Side-chain substitutions in a minibinder against a Streptomyces aldolase

The target is a putative 4-hydroxy-4-methyl-2-oxoglutarate aldolase from Streptomyces, or possibly one domain of it: MASPDPSRTLFGRAATISFMPYREDLVEPGRDFRYFFYGALGGRAPTLGQVLVLSSGGYPDVSHGGGTKLSRADGHGLAGVLADGRLRDFDQLHGYSFATWCRGEAVRWGGDTVMPHAFGIAVEISGVCVNPGDYVYMDNAGAW

The starting design is a 71-residue minibinder: PSLDELLRAHAAELVDDVKRTGRELRLPMYAPLRVVERFIELVREDPDVVVSRAERIAPNKFVITVELRPN

Predicted starting complex, target first:
């Protein structure tokens, strides 16, 4: 995995979002990234120690989020973001209060390829089944 | 925060949750042995709880069980 700051250690309780390949007929008004973000994290500013876990939905080589979408988590006690897909804006993410570990940096918007689909369910990330509330760890030596 | 600070904060929150609810909590941990062992040490600092089970499922996959100390 890669990180905008590989010196940062990630540890906390999983709060999960599952992505799927994009389907226009599943797009619902009001169910944007913000809806899934707050749904996964309990509907308010992130509590101490949660890790937002973003499961790629079969398209890991595209962006699943970035500095703009994740800016709402900065300074609110989030322990980190763990993604098996790519994230944009590593320079912005480097400056945020939480650790970030993902597949790598994306340079392209992934908005027409993947969509968030569910939160607060079991997800697969790097071959591991993660439930909401599981403890997850990551550092530069690797995870699990 | 340092890893030890993160582990202390999470151990304290877990202990508080066990004390508040009285429930046995079964907790998967995806972390290296050294991290899991330190976390268990920190949980055990509170005299009112016990780590009643710690099982290694894979090299970096553990399940620990934490509950109120029995009378």
């Amino acid at each position: 995995m890669a990180s905008p700051d590989p010196s940062r250690t990630l540890f906390g309780r999983a709060a999960t979002i599952s992505f799927m390949p994009y389907r226009e007929d599943l797009v619902e008004p009001g169910r944007d990234f913000r809806y899934f973000f707050y749904g996964a994290l309990g509907g308010r500013a992130p509590t101490l120690g949660q890790v937002l876990v973003l499961s790629s939905g079969g398209y890991p080589d595209v962006s699943h989020g970035g500095g703009t979408k994740l800016s709402r988590a900065d300074g609110h006690g989030l322990a980190g973001v763990l993604a098996d897909g790519r994230l944009r804006d590593f320079d912005q993410l480097h400056g945020y209060s939480f650790a970030t570990w993902c597949r790598g940096e994306a340079v392209r918007w992934g908005g027409d390829t993947v969509m968030p689909h569910a939160f607060g369910i079991a997800v697969e990330i790097s071959g591991v089944c993660v439930n909401p509330g599981d403890y997850v760890y990551m550092d530069n030596a690797g995870a699990w | 925060p340092s890893l030890d600070e993160l582990l202390r904060a999470h151990a304290a929150e877990l202990v508080d949750d066990v004390k508040r609810t009285g429930r046995e909590l079964r907790l998967p941990m995806y972390a290296p042995l050294r991290v899991v062992e330190r976390f268990i040490e920190l949980v055990r600092e509170d005299p009112d709880v016990v780590v009643s089970r710690a099982e290694r499922i894979a090299p970096n996959k553990f399940v620990i069980t934490v509950e109120l100390r029995p009378n």

The site consists of target strands and neighbouring loops. The binder's first strand pairs with the backbone of target Tyr135 and Tyr137, while its two helices cover those side chains and target Phe11. All structures here are computed, and every statement about binding comes from a prediction rather than a measurement. Each trial alters binder residues in the working design, the best found so far.

The first trial combines His10Gln, Tyr30Glu and Arg34Trp. His10 hydrogen-bonds to the backbone of target Gly49, Tyr30 lies against target Val128, Asp134 and Trp144, and Arg34 forms a salt bridge with target Asp139. Together they are predicted to weaken binding. Gln10 keeps the histidine's contacts, but Glu30 loses target Trp144 and brings a negative charge close to target Asp134, while Trp34 gives up the salt bridge. Either electrostatic change could contribute.

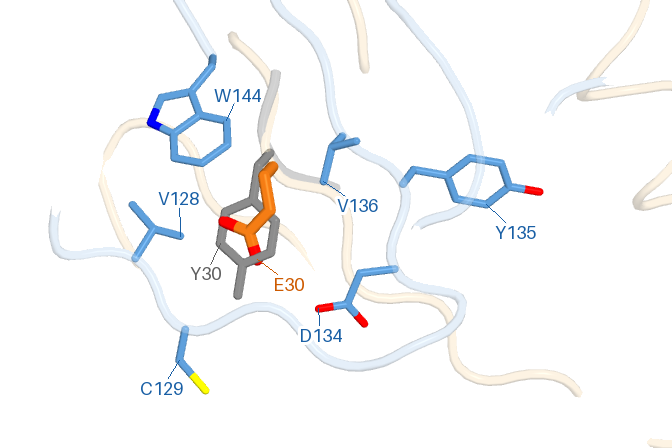
Tyr30Glu, with the old side chain in gray, the new one in orange, and target residues including Val128, Asp134 and Trp144 in blue. Here and below, any dashes link polar atoms that lie close in one sampled model; the text goes by what most predictions agree on, which may be fewer bonds.

The second trial makes Ala9Phe and Leu14Gln in the first helix, where Ala9 has no steady target contact and Leu14 only grazes target Tyr135. Predicted binding weakens greatly, and the variant cannot be placed reliably on the target. So little original contact leaves the loss unexplained, although disturbed helix packing is possible.

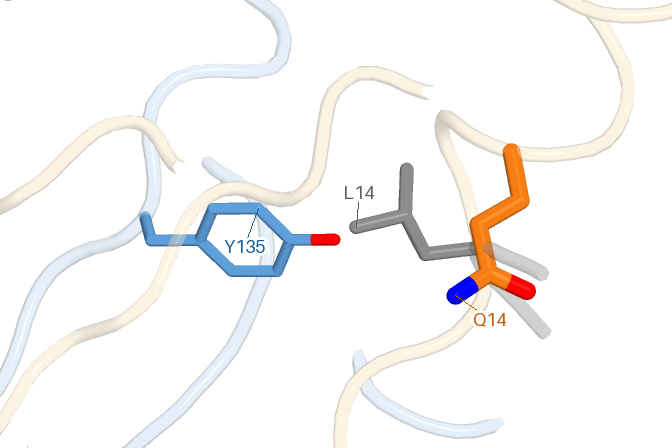
Leu14Gln near target Tyr135, with the variant laid onto the working design's pose.

Tyr30Arg and Arg34Tyr follow, replacing the ring against target Trp144 and the charged partner of target Asp139. This pair is predicted to weaken binding sharply. Arg30 preserves the strand pairing but no longer rests on target Asp134 or Trp144, and Tyr34 hydrogen-bonds to target Tyr137 without a salt bridge. Lost packing and lost charge pairing may both matter.

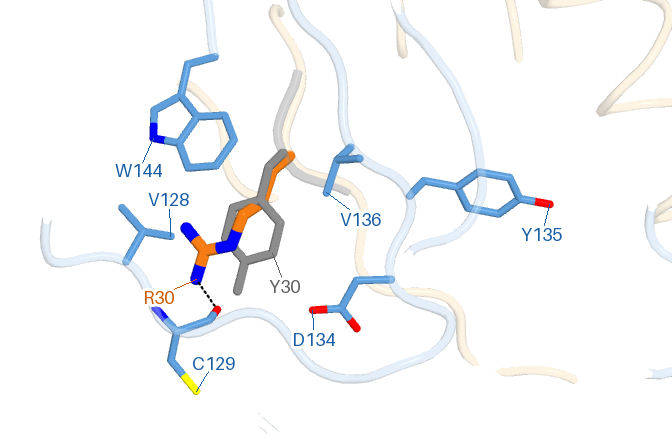
Tyr30Arg beside target Val128, Cys129, Asp134 and Trp144.

In the fourth trial, Leu27Asp and Met29Val alter the first strand. Both old residues touch target Tyr135, and Met29 also reaches target Phe11. The substitutions are predicted to strengthen binding, and both enter the working design. Asp27 stays against the tyrosine and adds a salt bridge to target Arg13, while the shorter Val29 keeps only the tyrosine contact. The charge pair is a plausible cause, as is valine's preference for strands.

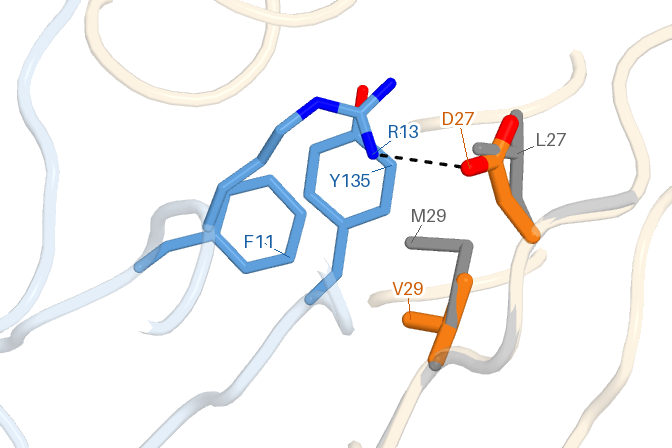
Leu27Asp and Met29Val with target Phe11, Arg13 and Tyr135.

Next come Leu6Arg, at a helix position that brushes target Thr9 and Phe11, and Asp27Leu, at the partner of target Arg13. Predicted binding is about the same, so neither is kept. Arg6 hydrogen-bonds to target Thr9, and Leu27 loses the salt bridge. These effects may cancel, or both may be small.

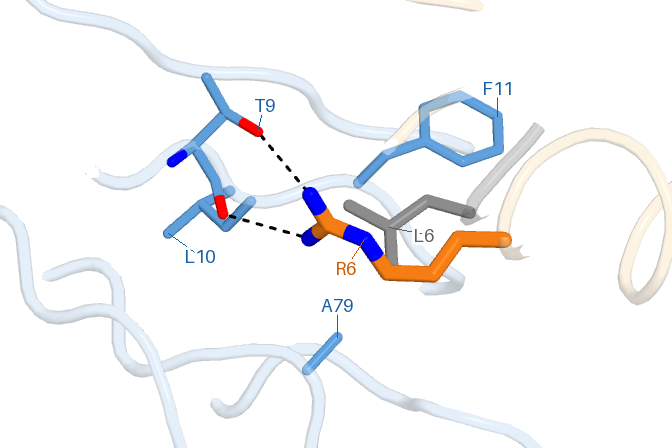
Leu6Arg near target Thr9, Leu10 and Phe11.

The sixth trial pairs Leu14Met with Tyr30His. Leu14 skims target Arg13 and Tyr135, and Tyr30, besides its packing, hydrogen-bonds to the backbone of target Cys129. Binding is predicted to weaken greatly. Met14 settles against target Tyr135, while His30 hydrogen-bonds to target Asp134 but loses target Val128, Cys129 and Trp144. The smaller, more polar ring probably covers this patch poorly.

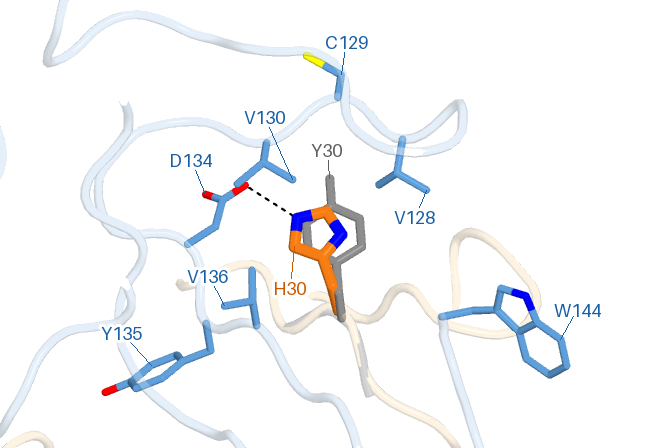
Tyr30His among target Val128, Asp134, Val136 and Trp144.

The seventh trial makes Asp27Glu, lengthening the partner of target Arg13, and Pro32Asp, replacing a loop residue that rests on target Tyr137 and Ala143. The prediction is weaker binding. Glu27 retains the salt bridge, whereas Asp32 makes no lasting contact. Losing proline's rigidity and nonpolar surface may be responsible, though a cost from glutamate cannot be excluded.

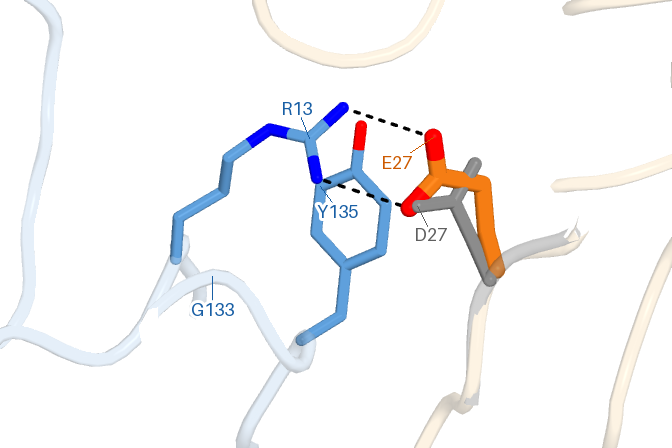
Asp27Glu with target Arg13, Gly133 and Tyr135.

Leu6Tyr and His10Thr make up the eighth trial. Leu6 has only glancing contacts, but His10 fits against target Phe11, Gly12, Gly49 and Tyr135 and hydrogen-bonds to the target backbone. The pair is predicted to weaken binding substantially. Thr10 loses those hydrogen bonds, probably because it is too short. New contacts, including Tyr6 with target Leu48 and Ala79 and binder Asp17 with target Arg13, apparently do not compensate.

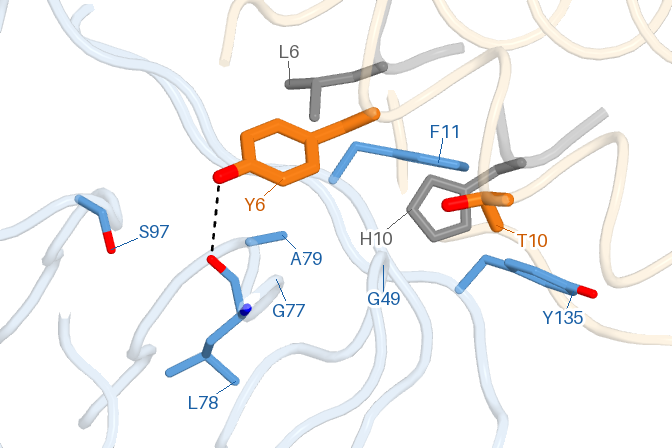
His10Thr and Leu6Tyr near target Phe11, Gly49, Ala79 and Tyr135.

The ninth trial introduces Ala31Met, Val35Leu and Phe39His. Ala31 and Val35 lie against target Tyr137, and Phe39 against target Phe11 and Tyr135. Modelled binding weakens severely, and no dependable arrangement of the complex emerges. Larger side chains may crowd target Tyr137, and histidine may be too polar for the aromatic cluster, but their effects cannot be separated.

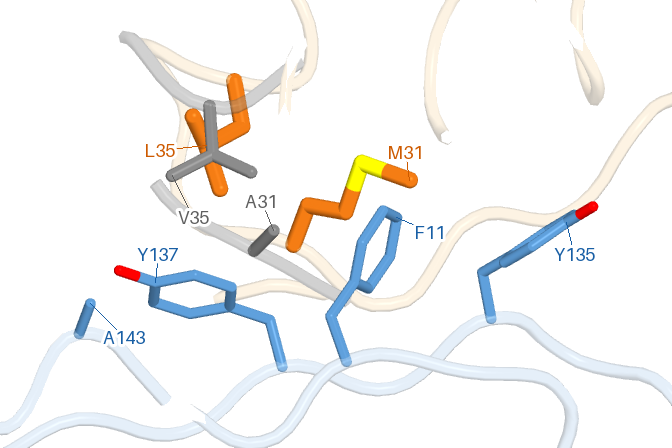
Ala31Met and Val35Leu with target Phe11, Tyr135, Tyr137 and Ala143.

The tenth trial combines His10Gln, Leu25Asn and Tyr30Ile. His10 bonds to the backbone of target Phe11 and Gly49, Leu25 has no steady partner, and Tyr30 covers target Val128, Asp134 and Trp144. Binding is predicted to strengthen, and all three join the working design. Gln10 preserves the backbone hydrogen bonds, Asn25 just reaches target Arg13, and binder Val29 gains contact with target Phe11. Ile30 loses target Cys129 and Asp134 but keeps Val128, Trp144 and the strand pairing. A nonpolar, strand-favoring residue may suffice there, although no single substitution can be credited.

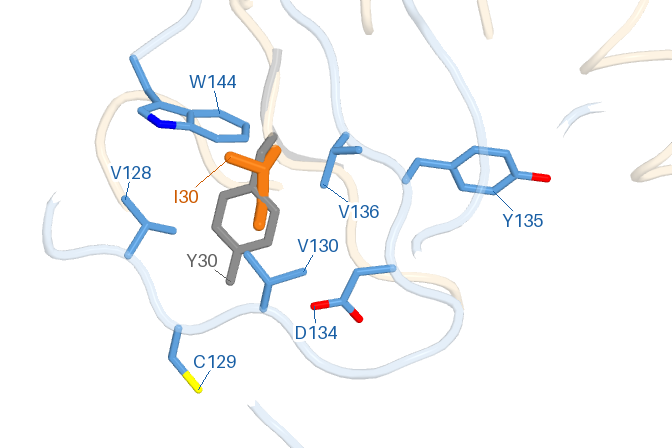
Tyr30Ile beside target Val128, Cys129, Asp134 and Trp144.

Leu6Met and Phe39Arg then change residues touching target Thr9 and the target Phe11 and Tyr135 rings, respectively. They are predicted to weaken binding greatly. Met6 keeps its contact, but Arg39 loses target Phe11, and the links from binder Gln10 to target Gly49 and binder Asp27 to target Arg13 disappear. A charge within the aromatic cluster probably unsettles the surrounding interface.

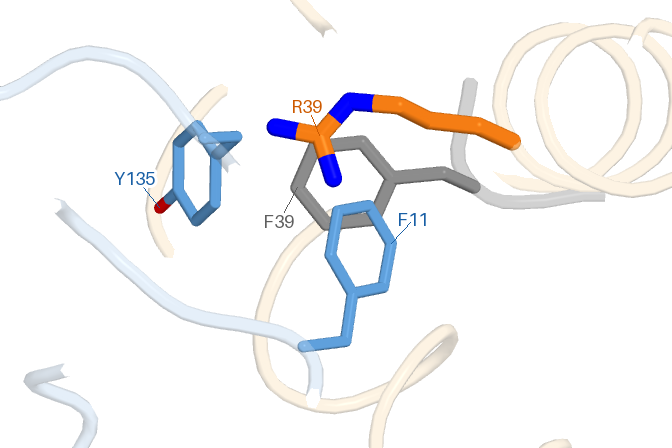
Phe39Arg with target Phe11 and Tyr135.

The twelfth trial makes Glu13Gln and Pro28Leu. Glu13 lacks a steady contact, while Pro28 touches target Asp134 and pairs with the backbone of target Tyr135. Predicted binding hardly changes, and the working design stands. Gln13 hydrogen-bonds to the backbone of target Leu48, and Leu28 exchanges proline's contacts for packing against target Phe11 and Tyr135, perhaps an even trade.

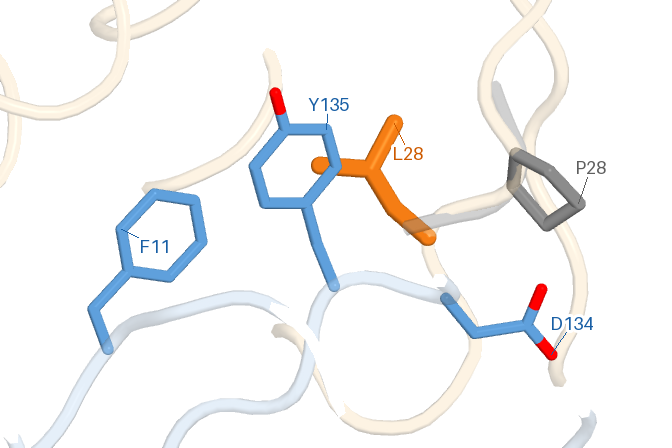
Pro28Leu near target Phe11, Asp134 and Tyr135.

Leu6Gln, Asp17Glu and Val36Ile are tried together. Leu6 rests on target Thr9, Asp17 grazes target Arg13, and Val36 has no stable target contact. A large weakening of binding is predicted. Yet Gln6 gains hydrogen bonds to target Thr9 and Phe11, Glu17 forms a salt bridge with target Arg13, and Ile36 remains outside the interface. The contacts do not explain this result.

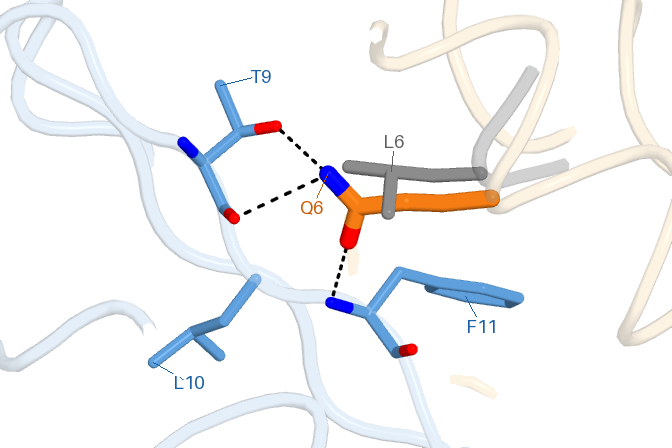
Leu6Gln with target Thr9, Leu10 and Phe11.

In the fourteenth trial, Leu7Trp enlarges a residue lying on target Phe11, and Asp27Glu again lengthens the partner of target Arg13. These are predicted to weaken binding. Glu27 keeps its contacts and Trp7 additionally reaches target Tyr137, but binder Leu3 loses that tyrosine and binder Val29 loses target Phe11. The bulky indole may displace its neighbours, although glutamate has now accompanied a predicted loss twice.

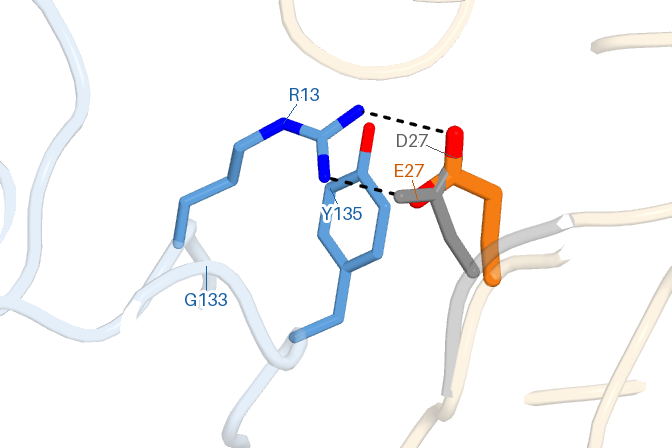
Asp27Glu beside target Arg13, Gly133 and Tyr135.

The fifteenth trial brings Ala31Phe, Arg34Ala and Lys61Trp. Ala31 sits on target Tyr137, Arg34 pairs with target Asp139, and Lys61 lightly touches target Cys129. Predicted binding weakens drastically, leaving the binder's placement uncertain. As with methionine, position 31 may lack room for a large residue, though the missing charge or added tryptophan could also matter.

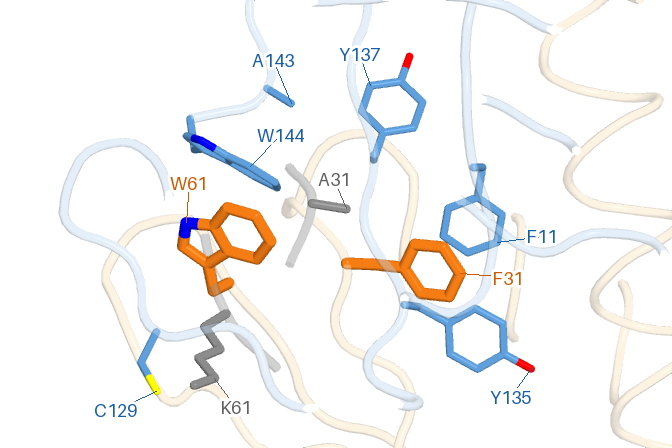
Lys61Trp and Ala31Phe near target Cys129, Tyr137 and Trp144, with the variant laid onto the working design's pose.

Leu6Gln, Pro28Leu and Arg34Tyr revisit residues that contact target Thr9, Asp134 and Asp139, respectively. Binding is predicted to stay much the same, and none is adopted. Gln6 hydrogen-bonds to the target backbone, Leu28 keeps the strand pairing, and Tyr34 hydrogen-bonds to target Tyr137 and Asp139. This tolerance suggests that the earlier large losses involving Gln6 or Tyr34 owe more to the accompanying substitutions.

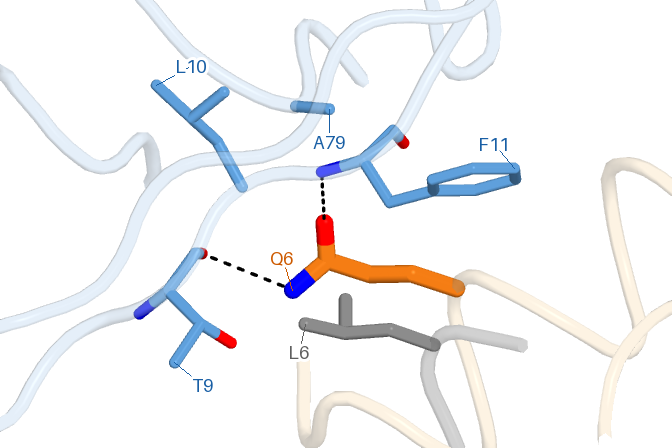
Leu6Gln near target Thr9, Leu10, Phe11 and Ala79.

The seventeenth trial pairs Ile30Leu, at the strand residue covering target Val128 and Trp144, with Lys61Leu, at the edge of target Cys129. It is predicted to weaken binding greatly. The binder adopts a different pose, with Leu30 lacking steady contact and Leu61 against target Leu82 and Met138. Leucine may support the strand less well than isoleucine, or the new nonpolar surface at position 61 may favor another placement.

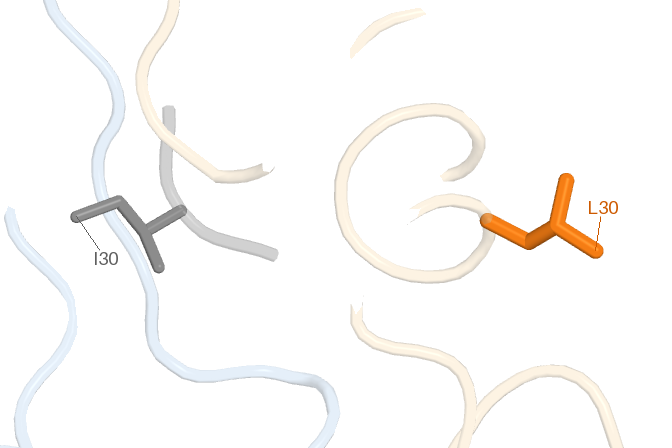
Ile30Leu, with the old binder laid onto the new pose and no target residue close enough to draw.

The best design overall comes from the tenth trial. It carries His10Gln, Leu25Asn, Leu27Asp, Met29Val and Tyr30Ile, and is predicted to bind more strongly than the start: PSLDELLRAQAAELVDDVKRTGRENRDPVIAPLRVVERFIELVREDPDVVVSRAERIAPNKFVITVELRPN

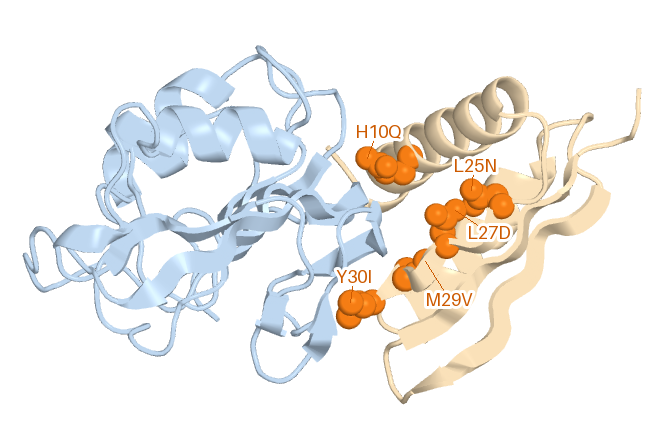
The final complex, with the target in pale blue, the binder in pale orange, and side chains that differ from the start as orange spheres.

The predictions favor a binder that pairs positions 28 and 30 with the backbone of target Tyr135 and Tyr137 and surrounds those rings and target Phe11 with nonpolar side chains, here Leu3, Leu7, Val29, Ala31, Pro32, Val35 and Phe39. Binder position 30 does best with isoleucine or tyrosine, which reach both Val128 and Trp144 of the target. Position 10 suits glutamine or histidine, long enough to hydrogen-bond to the backbone of target Gly49. Binder Asp27 and Arg34 complement target Arg13 and Asp139, although each can be replaced without predicted loss in some combinations.

Because substitutions come in groups, the features to avoid are inferences. The predictions disfavor variants with charged residues, histidine or leucine at position 30, polar residues at 39, bulk at 7 or 31, threonine at 10, glutamate at 27 or aspartate at 32. They reward an intact strand pairing and close aromatic packing more consistently than extra polar contacts at the rim.